Fitting a nanobody to a bacterial mannose-6-phosphate isomerase domain protein

A surface that mixes charged side chains, aliphatic groups and glycine-rich loops asks a binder to exclude water in some places while satisfying polar groups close by. The target here, a bacterial mannose-6-phosphate isomerase type II C-terminal domain-containing protein, presents such a surface to a nanobody. All structures and binding effects described here are computed rather than measured.

Target sequence: MVPRGPAEDVRLATARLASENRDEHIFHRKVHRSWGSYQEVDAGDRFKVKRFVVRLAGRLSPQAHEHRAEHRIVVRGTARVTRGYETFLLGENQSTYIPPRVPHRLENSGVGSLHLVEVQSGDYLGKDDIVRYDDLYGRA

Starting nanobody: QVQLQESGGGLVQAGGSLRLSCAASGNLSDFDSMGWYRQAPGKEREFVAGIVDTFTEYADSVKGRFTISRDNAKNTVYLQMNSLKPEDTAVYYCAAKHGLSYPVYWGQGTQVTVSS

Modelled complex:
Amino acid sequence: MVPRGPAEDVRLATARLASENRDEHIFHRKVHRSWGSYQEVDAGDRFKVKRFVVRLAGRLSPQAHEHRAEHRIVVRGTARVTRGYETFLLGENQSTYIPPRVPHRLENSGVGSLHLVEVQSGDYLGKDDIVRYDDLYGRA
Amino acid sequence: QVQLQESGGGLVQAGGSLRLSCAASGNLSDFDSMGWYRQAPGKEREFVAGIVDTFTEYADSVKGRFTISRDNAKNTVYLQMNSLKPEDTAVYYCAAKHGLSYPVYWGQGTQVTVSS
């Protein structure tokens, strides 16, 4: 058996989505937030794919999900990710995995826009599967 | 209390080179990231280049021609601009970010003019 690694699997899924979903151009309208925007670009039984743009100085509130994992690839810019008690940088073409039930925060650590693709995976991907924390990582 | 001061701008012929510098001074050090934006007359300010730790990023229009670098001991960021084109004419602004509890700091700008 020749296993395919997680990073290669995500890369292949991202490439397929780029080629197949261009003929729809916009599957879902862009959702705007104070930190930037996101757009779902595909979904299936156990997955969703989202494209995020995080503005200069933007950050998402700390959050966790009961039922889904998140796989993130930075495609432009530099992210600072807090995952549980770890904080680390992701640059262009780097990726990370966030397990279910793990609190996490995404921040734009650079001076340009941050662009990333996120694949959500799990048995329940409803928009209500989210707990937000106002102060979990409040001090920088 | 944080000041960013750009220098190195000026007039240059197309195909030429310039090096911009931006020194940060004041009561903060250890900026997470520094970089450059530019604004041509009548246009929006646009990203040019940025550096965070060892990661660099460039706007597509300058990739391969511009190089960003940083001297943390001097709290200074540089932009080496080679193969300059008239389209690079703009006011170039330094930007620096110290973390989420502080605003993004901006310099006053330095003019770069590329004549054909």

Numbering is sequential along each chain and follows no antibody scheme. Each design is made from the incumbent, the best design so far, and compared with it.

For G35R, predicted binding is greatly weakened relative to the starting nanobody. Gly35 in CDR1 only grazes target Val111, and with arginine there the complex cannot be placed reliably. The position probably lacks room for a long, charged side chain.

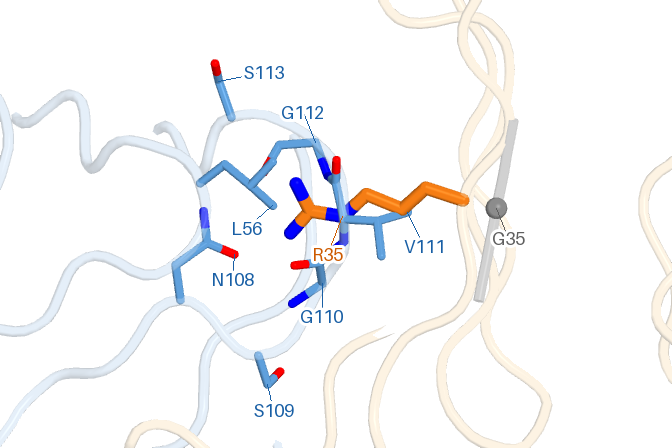
G35R on the earlier pose near target Gly110, Val111 and Gly112, with the old residue gray, the new side chain orange and target residues blue. These views use one predicted model apiece and draw its polar contacts as dashes; the discussion ignores those that don't recur across predictions.

By the model's reckoning, the D53N variant is a far weaker binder than the incumbent. Asp53 in CDR2 merely brushes target Leu89, yet its neutral counterpart leaves no dependable binding mode. The charge may matter, but this faint contact does not explain the loss.

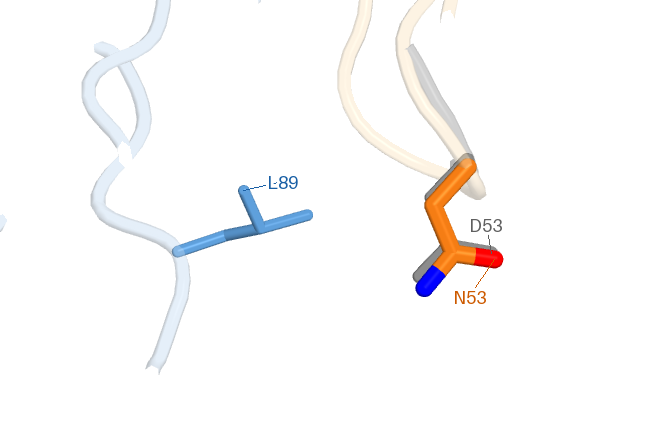
D53N beside target Leu89.

There is reason to expect that A95Y makes binding much weaker. Ala95 in CDR3 rests against target Val111, whereas the tyrosine variant finds no convincing orientation. An aromatic ring probably overfills a space suited to a methyl group.

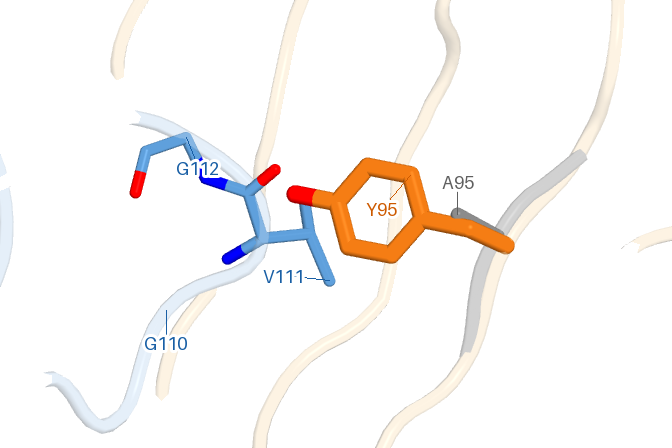
A95Y on the earlier pose, with target Gly110, Val111 and Gly112.

With E57L, predicted binding falls far below the incumbent's. Glu57 in CDR2 lies against target Arg76 and Gly77, and with leucine the arrangement of the complex becomes uncertain. An acid plausibly suits the arginine's surroundings better than a hydrocarbon, even without a salt bridge.

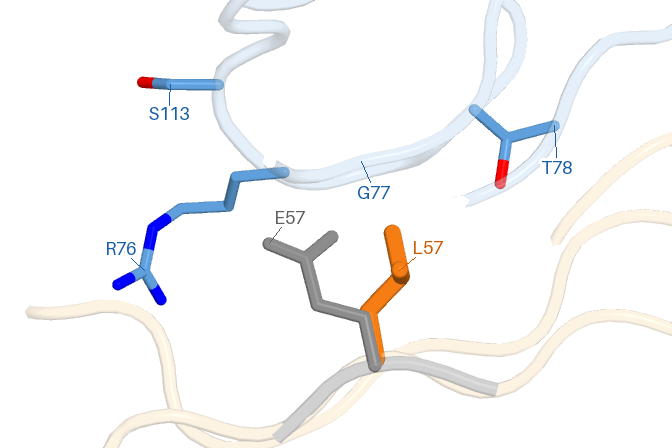
E57L on the earlier pose, with target Arg76 and Gly77.

The model rates the D32E variant a stronger binder, and it becomes the incumbent. Asp32 in CDR1 forms a salt bridge with target Arg80. Glutamate keeps that bridge and also packs against target Ser109, although binder Ala95 loses its contact with target Val111. The extra methylene appears to give useful reach while preserving the charge pair.

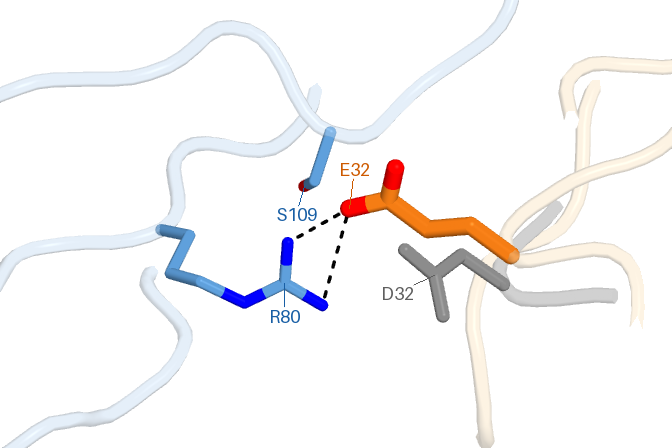
D32E with target Arg80 and Ser109.

P103R is expected to strengthen binding, and it is carried forward alongside D32E. Neither proline nor arginine at this CDR3 position touches the target consistently. Nearby, however, binder Lys97 gains packing with target Ser109, and binder Tyr102 gains packing with target Arg59 and a hydrogen bond to target Glu107, while binder Leu100 leaves that arginine. The benefit may be indirect, with the removal of proline letting the loop settle differently.

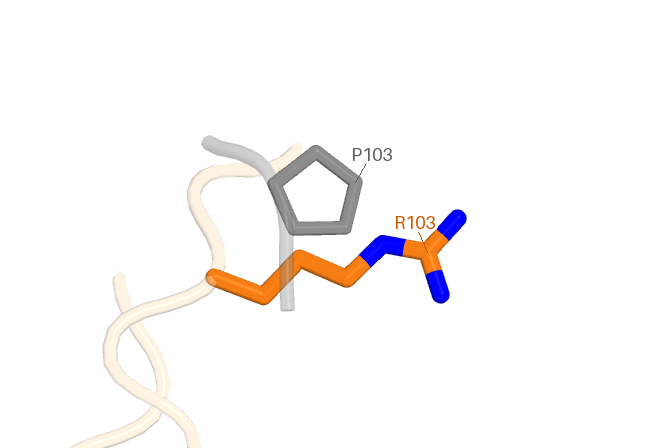
P103R, with no target residue near enough to be drawn.

For E32R, the prediction is greatly weakened binding. The salt bridge to target Arg80 gives way to two neighbouring positive charges, and this position's packing against target Ser109 disappears. Repulsion and the lost bridge probably outweigh the new hydrogen bonds from binder Lys97 to the backbone of target Asn108 and Gly110.

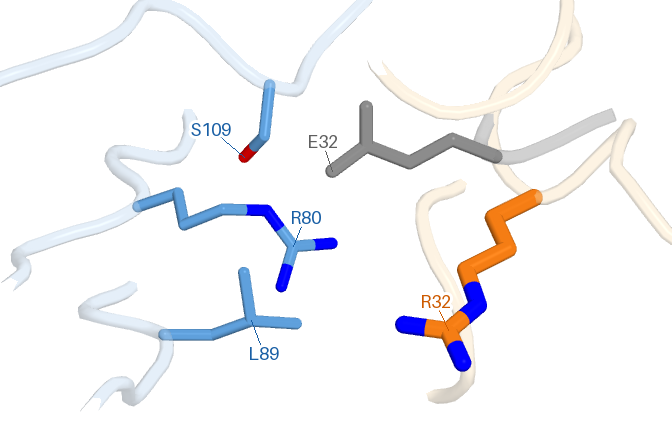
E32R with target Arg80, Leu89 and Ser109.

As modelled, the V52T variant is a weaker binder than the incumbent. Val52 in CDR2 fits against target Thr78 and Ser109, which threonine only skims. Exchanging a methyl for a hydroxyl seems to loosen this packing, despite new contacts from binder Phe55 to target Leu90 and from binder Glu57 to the backbone of target Gly77.

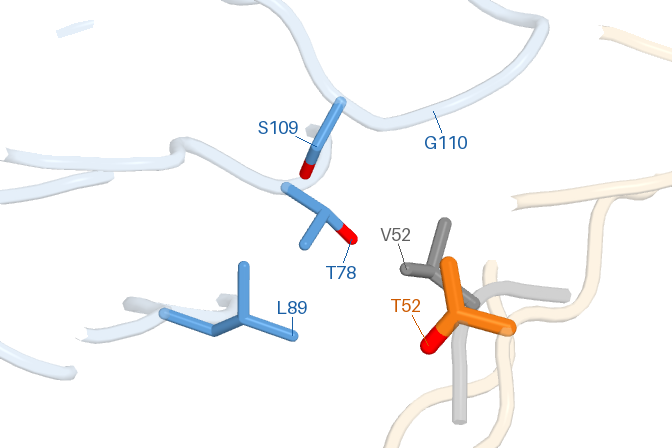
V52T with target Thr78, Leu89 and Ser109.

E57L, now made in the incumbent carrying D32E and P103R, is expected to make binding much weaker. Leucine keeps glutamate's contact with target Arg76 and adds target Gly77. Elsewhere, binder Tyr37 and Lys97 lose their packing with target Val111 and Ser109, respectively, and binder Tyr102 loses its hydrogen bond to target Glu107. A large loss in both backgrounds suggests that nonpolar contact cannot replace the acid.

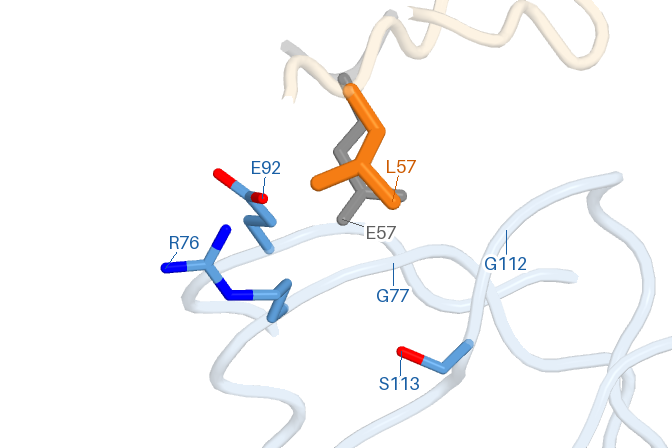
E57L with target Arg76, Gly77 and Glu92.

The reversion E32D weakens predicted binding relative to the incumbent. Aspartate retains the salt bridge with target Arg80 but no longer packs against target Ser109. This supports the inference that glutamate's length contributes in addition to its charge.

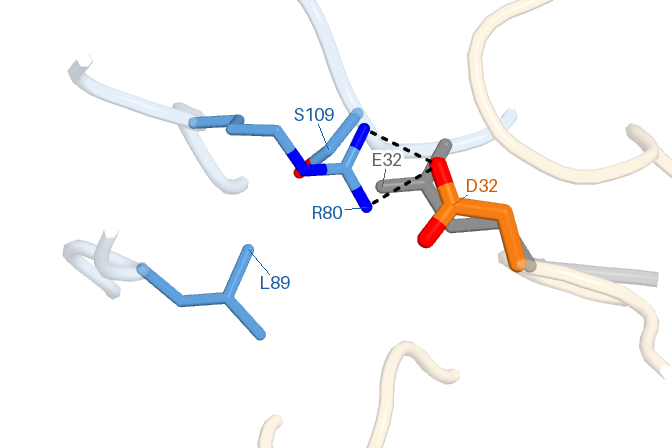
E32D with target Arg80, Leu89 and Ser109.

By the model's reckoning, the G35V variant binds far more weakly than the incumbent. Where glycine lightly touches target Val111, valine yields no trustworthy complex. Since a modest nonpolar side chain fares badly here, as arginine does, crowding is a likelier cause than charge.

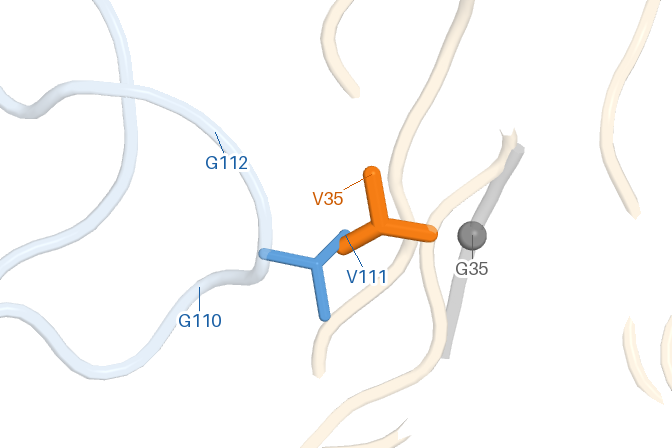
G35V on the earlier pose, with target Gly110, Val111 and Gly112.

There is reason to expect that V52N makes binding weaker. Valine's packing against target Thr78 and Ser109 becomes glancing contact with these residues and target Leu89. Binder Glu57 also trades its packing with target Arg76 for a hydrogen bond to the backbone of target Gly77. Like threonine, the polar asparagine seems to fit less snugly than valine.

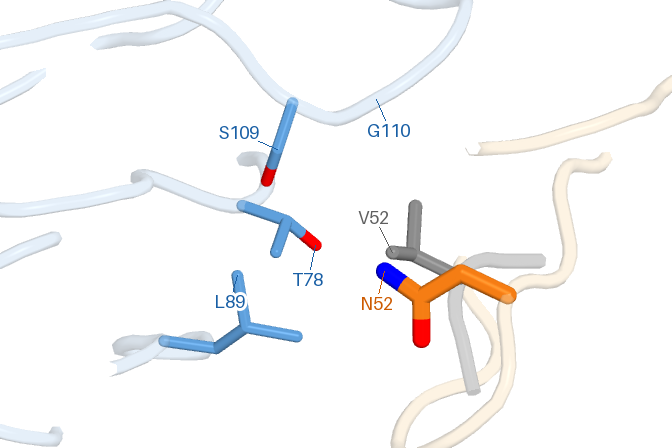
V52N with target Thr78, Leu89 and Ser109.

With S33D, computed binding is greatly weakened. Ser33 in CDR1 hydrogen-bonds to the backbone of target Ser109 and sits against target Gly110, whereas the aspartate variant has no reliable placement. A larger, charged group that cannot donate a hydrogen bond is probably ill suited to so close an approach to the backbone.

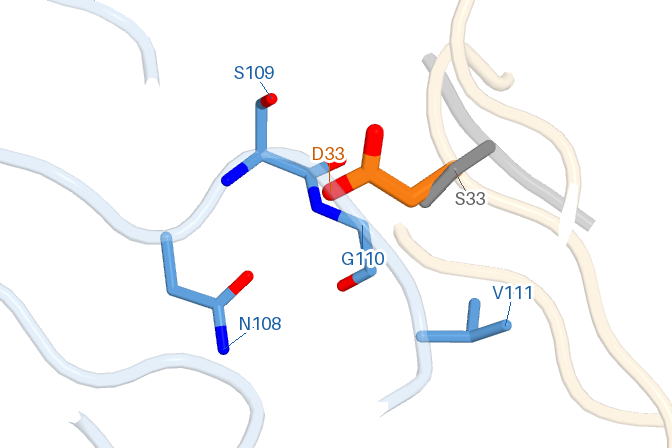
S33D on the earlier pose, with target Ser109 and Gly110.

The model rates the E32N variant a much weaker binder than the incumbent. Asparagine holds neither target Arg80 nor Ser109. Binder Val52 also loses that serine, and binder Tyr102 loses its hydrogen bond to target Glu107. Because the similarly sized aspartate costs less, negative charge appears to be the main requirement at this position.

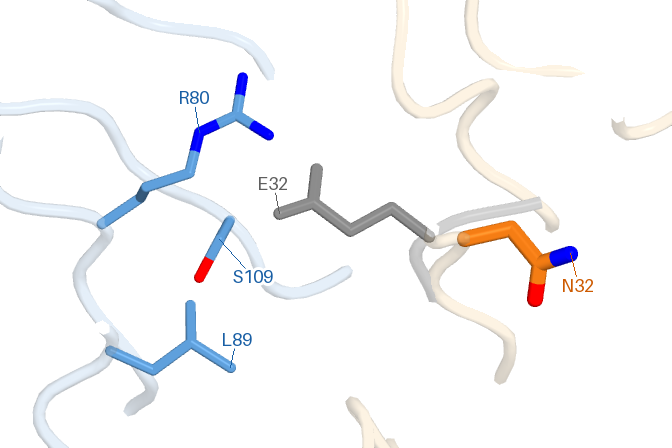
E32N with target Arg80, Leu89 and Ser109.

Y102R is expected to make binding stronger, and this design becomes the incumbent. Tyr102 in CDR3 packs against and hydrogen-bonds to both target Arg59 and Glu107. Arginine keeps only the packing with Arg59 and adds a hydrogen bond to the backbone of target Ala57. That bond may compensate for the lost interactions and the nearby like charge, although the contacts do not fully explain the gain.

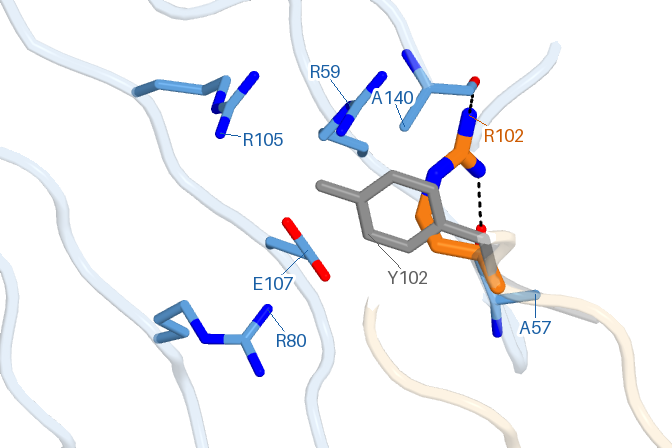
Y102R with target Ala57, Arg59 and Glu107.

For V52H, predicted binding is weakened relative to the incumbent. Histidine preserves the packing with target Thr78 and Ser109, adds target Leu89, and hydrogen-bonds to the serine's backbone and side chain. Binder Lys97 also gains a salt bridge with target Glu107. These added contacts do not explain the loss, though burying a polar group here may carry a cost, consistent with threonine and asparagine.

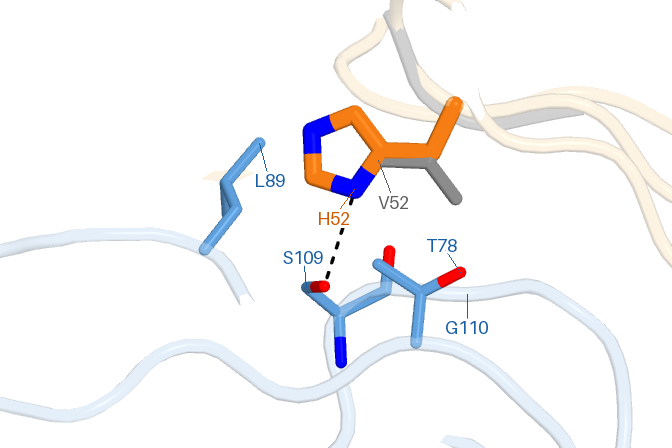
V52H with target Thr78, Leu89 and Ser109.

The best design overall carries D32E, Y102R and P103R. It is predicted to bind far better than the starting nanobody, and its interface is modelled with confidence.

Final nanobody: QVQLQESGGGLVQAGGSLRLSCAASGNLSDFESMGWYRQAPGKEREFVAGIVDTFTEYADSVKGRFTISRDNAKNTVYLQMNSLKPEDTAVYYCAAKHGLSRRVYWGQGTQVTVSS

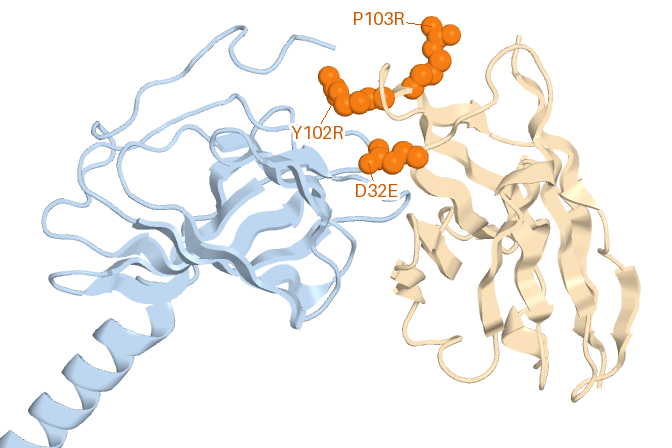
The final complex, with the target pale blue, the binder pale orange and the side chains from D32E, Y102R and P103R as orange spheres.

The predictions favor a binder that meets target Arg80 and Arg76 with acids: Glu32 for the former, and Glu57 and the salt-bridging framework residue Asp60 for the latter. Against the target loop from Ser109 to Val111, they favor small binder residues, namely Ser33, Gly35 and Ala95. Binder Val52 supplies compact nonpolar packing against target Thr78 and Ser109. The binder's aromatic Tyr37 and Phe47 cover target Val111, and its Phe55 lies over target Thr78 and Leu89, although no substitution tests these three. In CDR3, the predictions favor arginine at position 102, where it reaches the target backbone, and at 103, where it seems to act indirectly. They argue against bulk at binder positions 35 and 95, aspartate at 33, polar replacements at 52, and removal of the negative charge at 32, 53 or 57.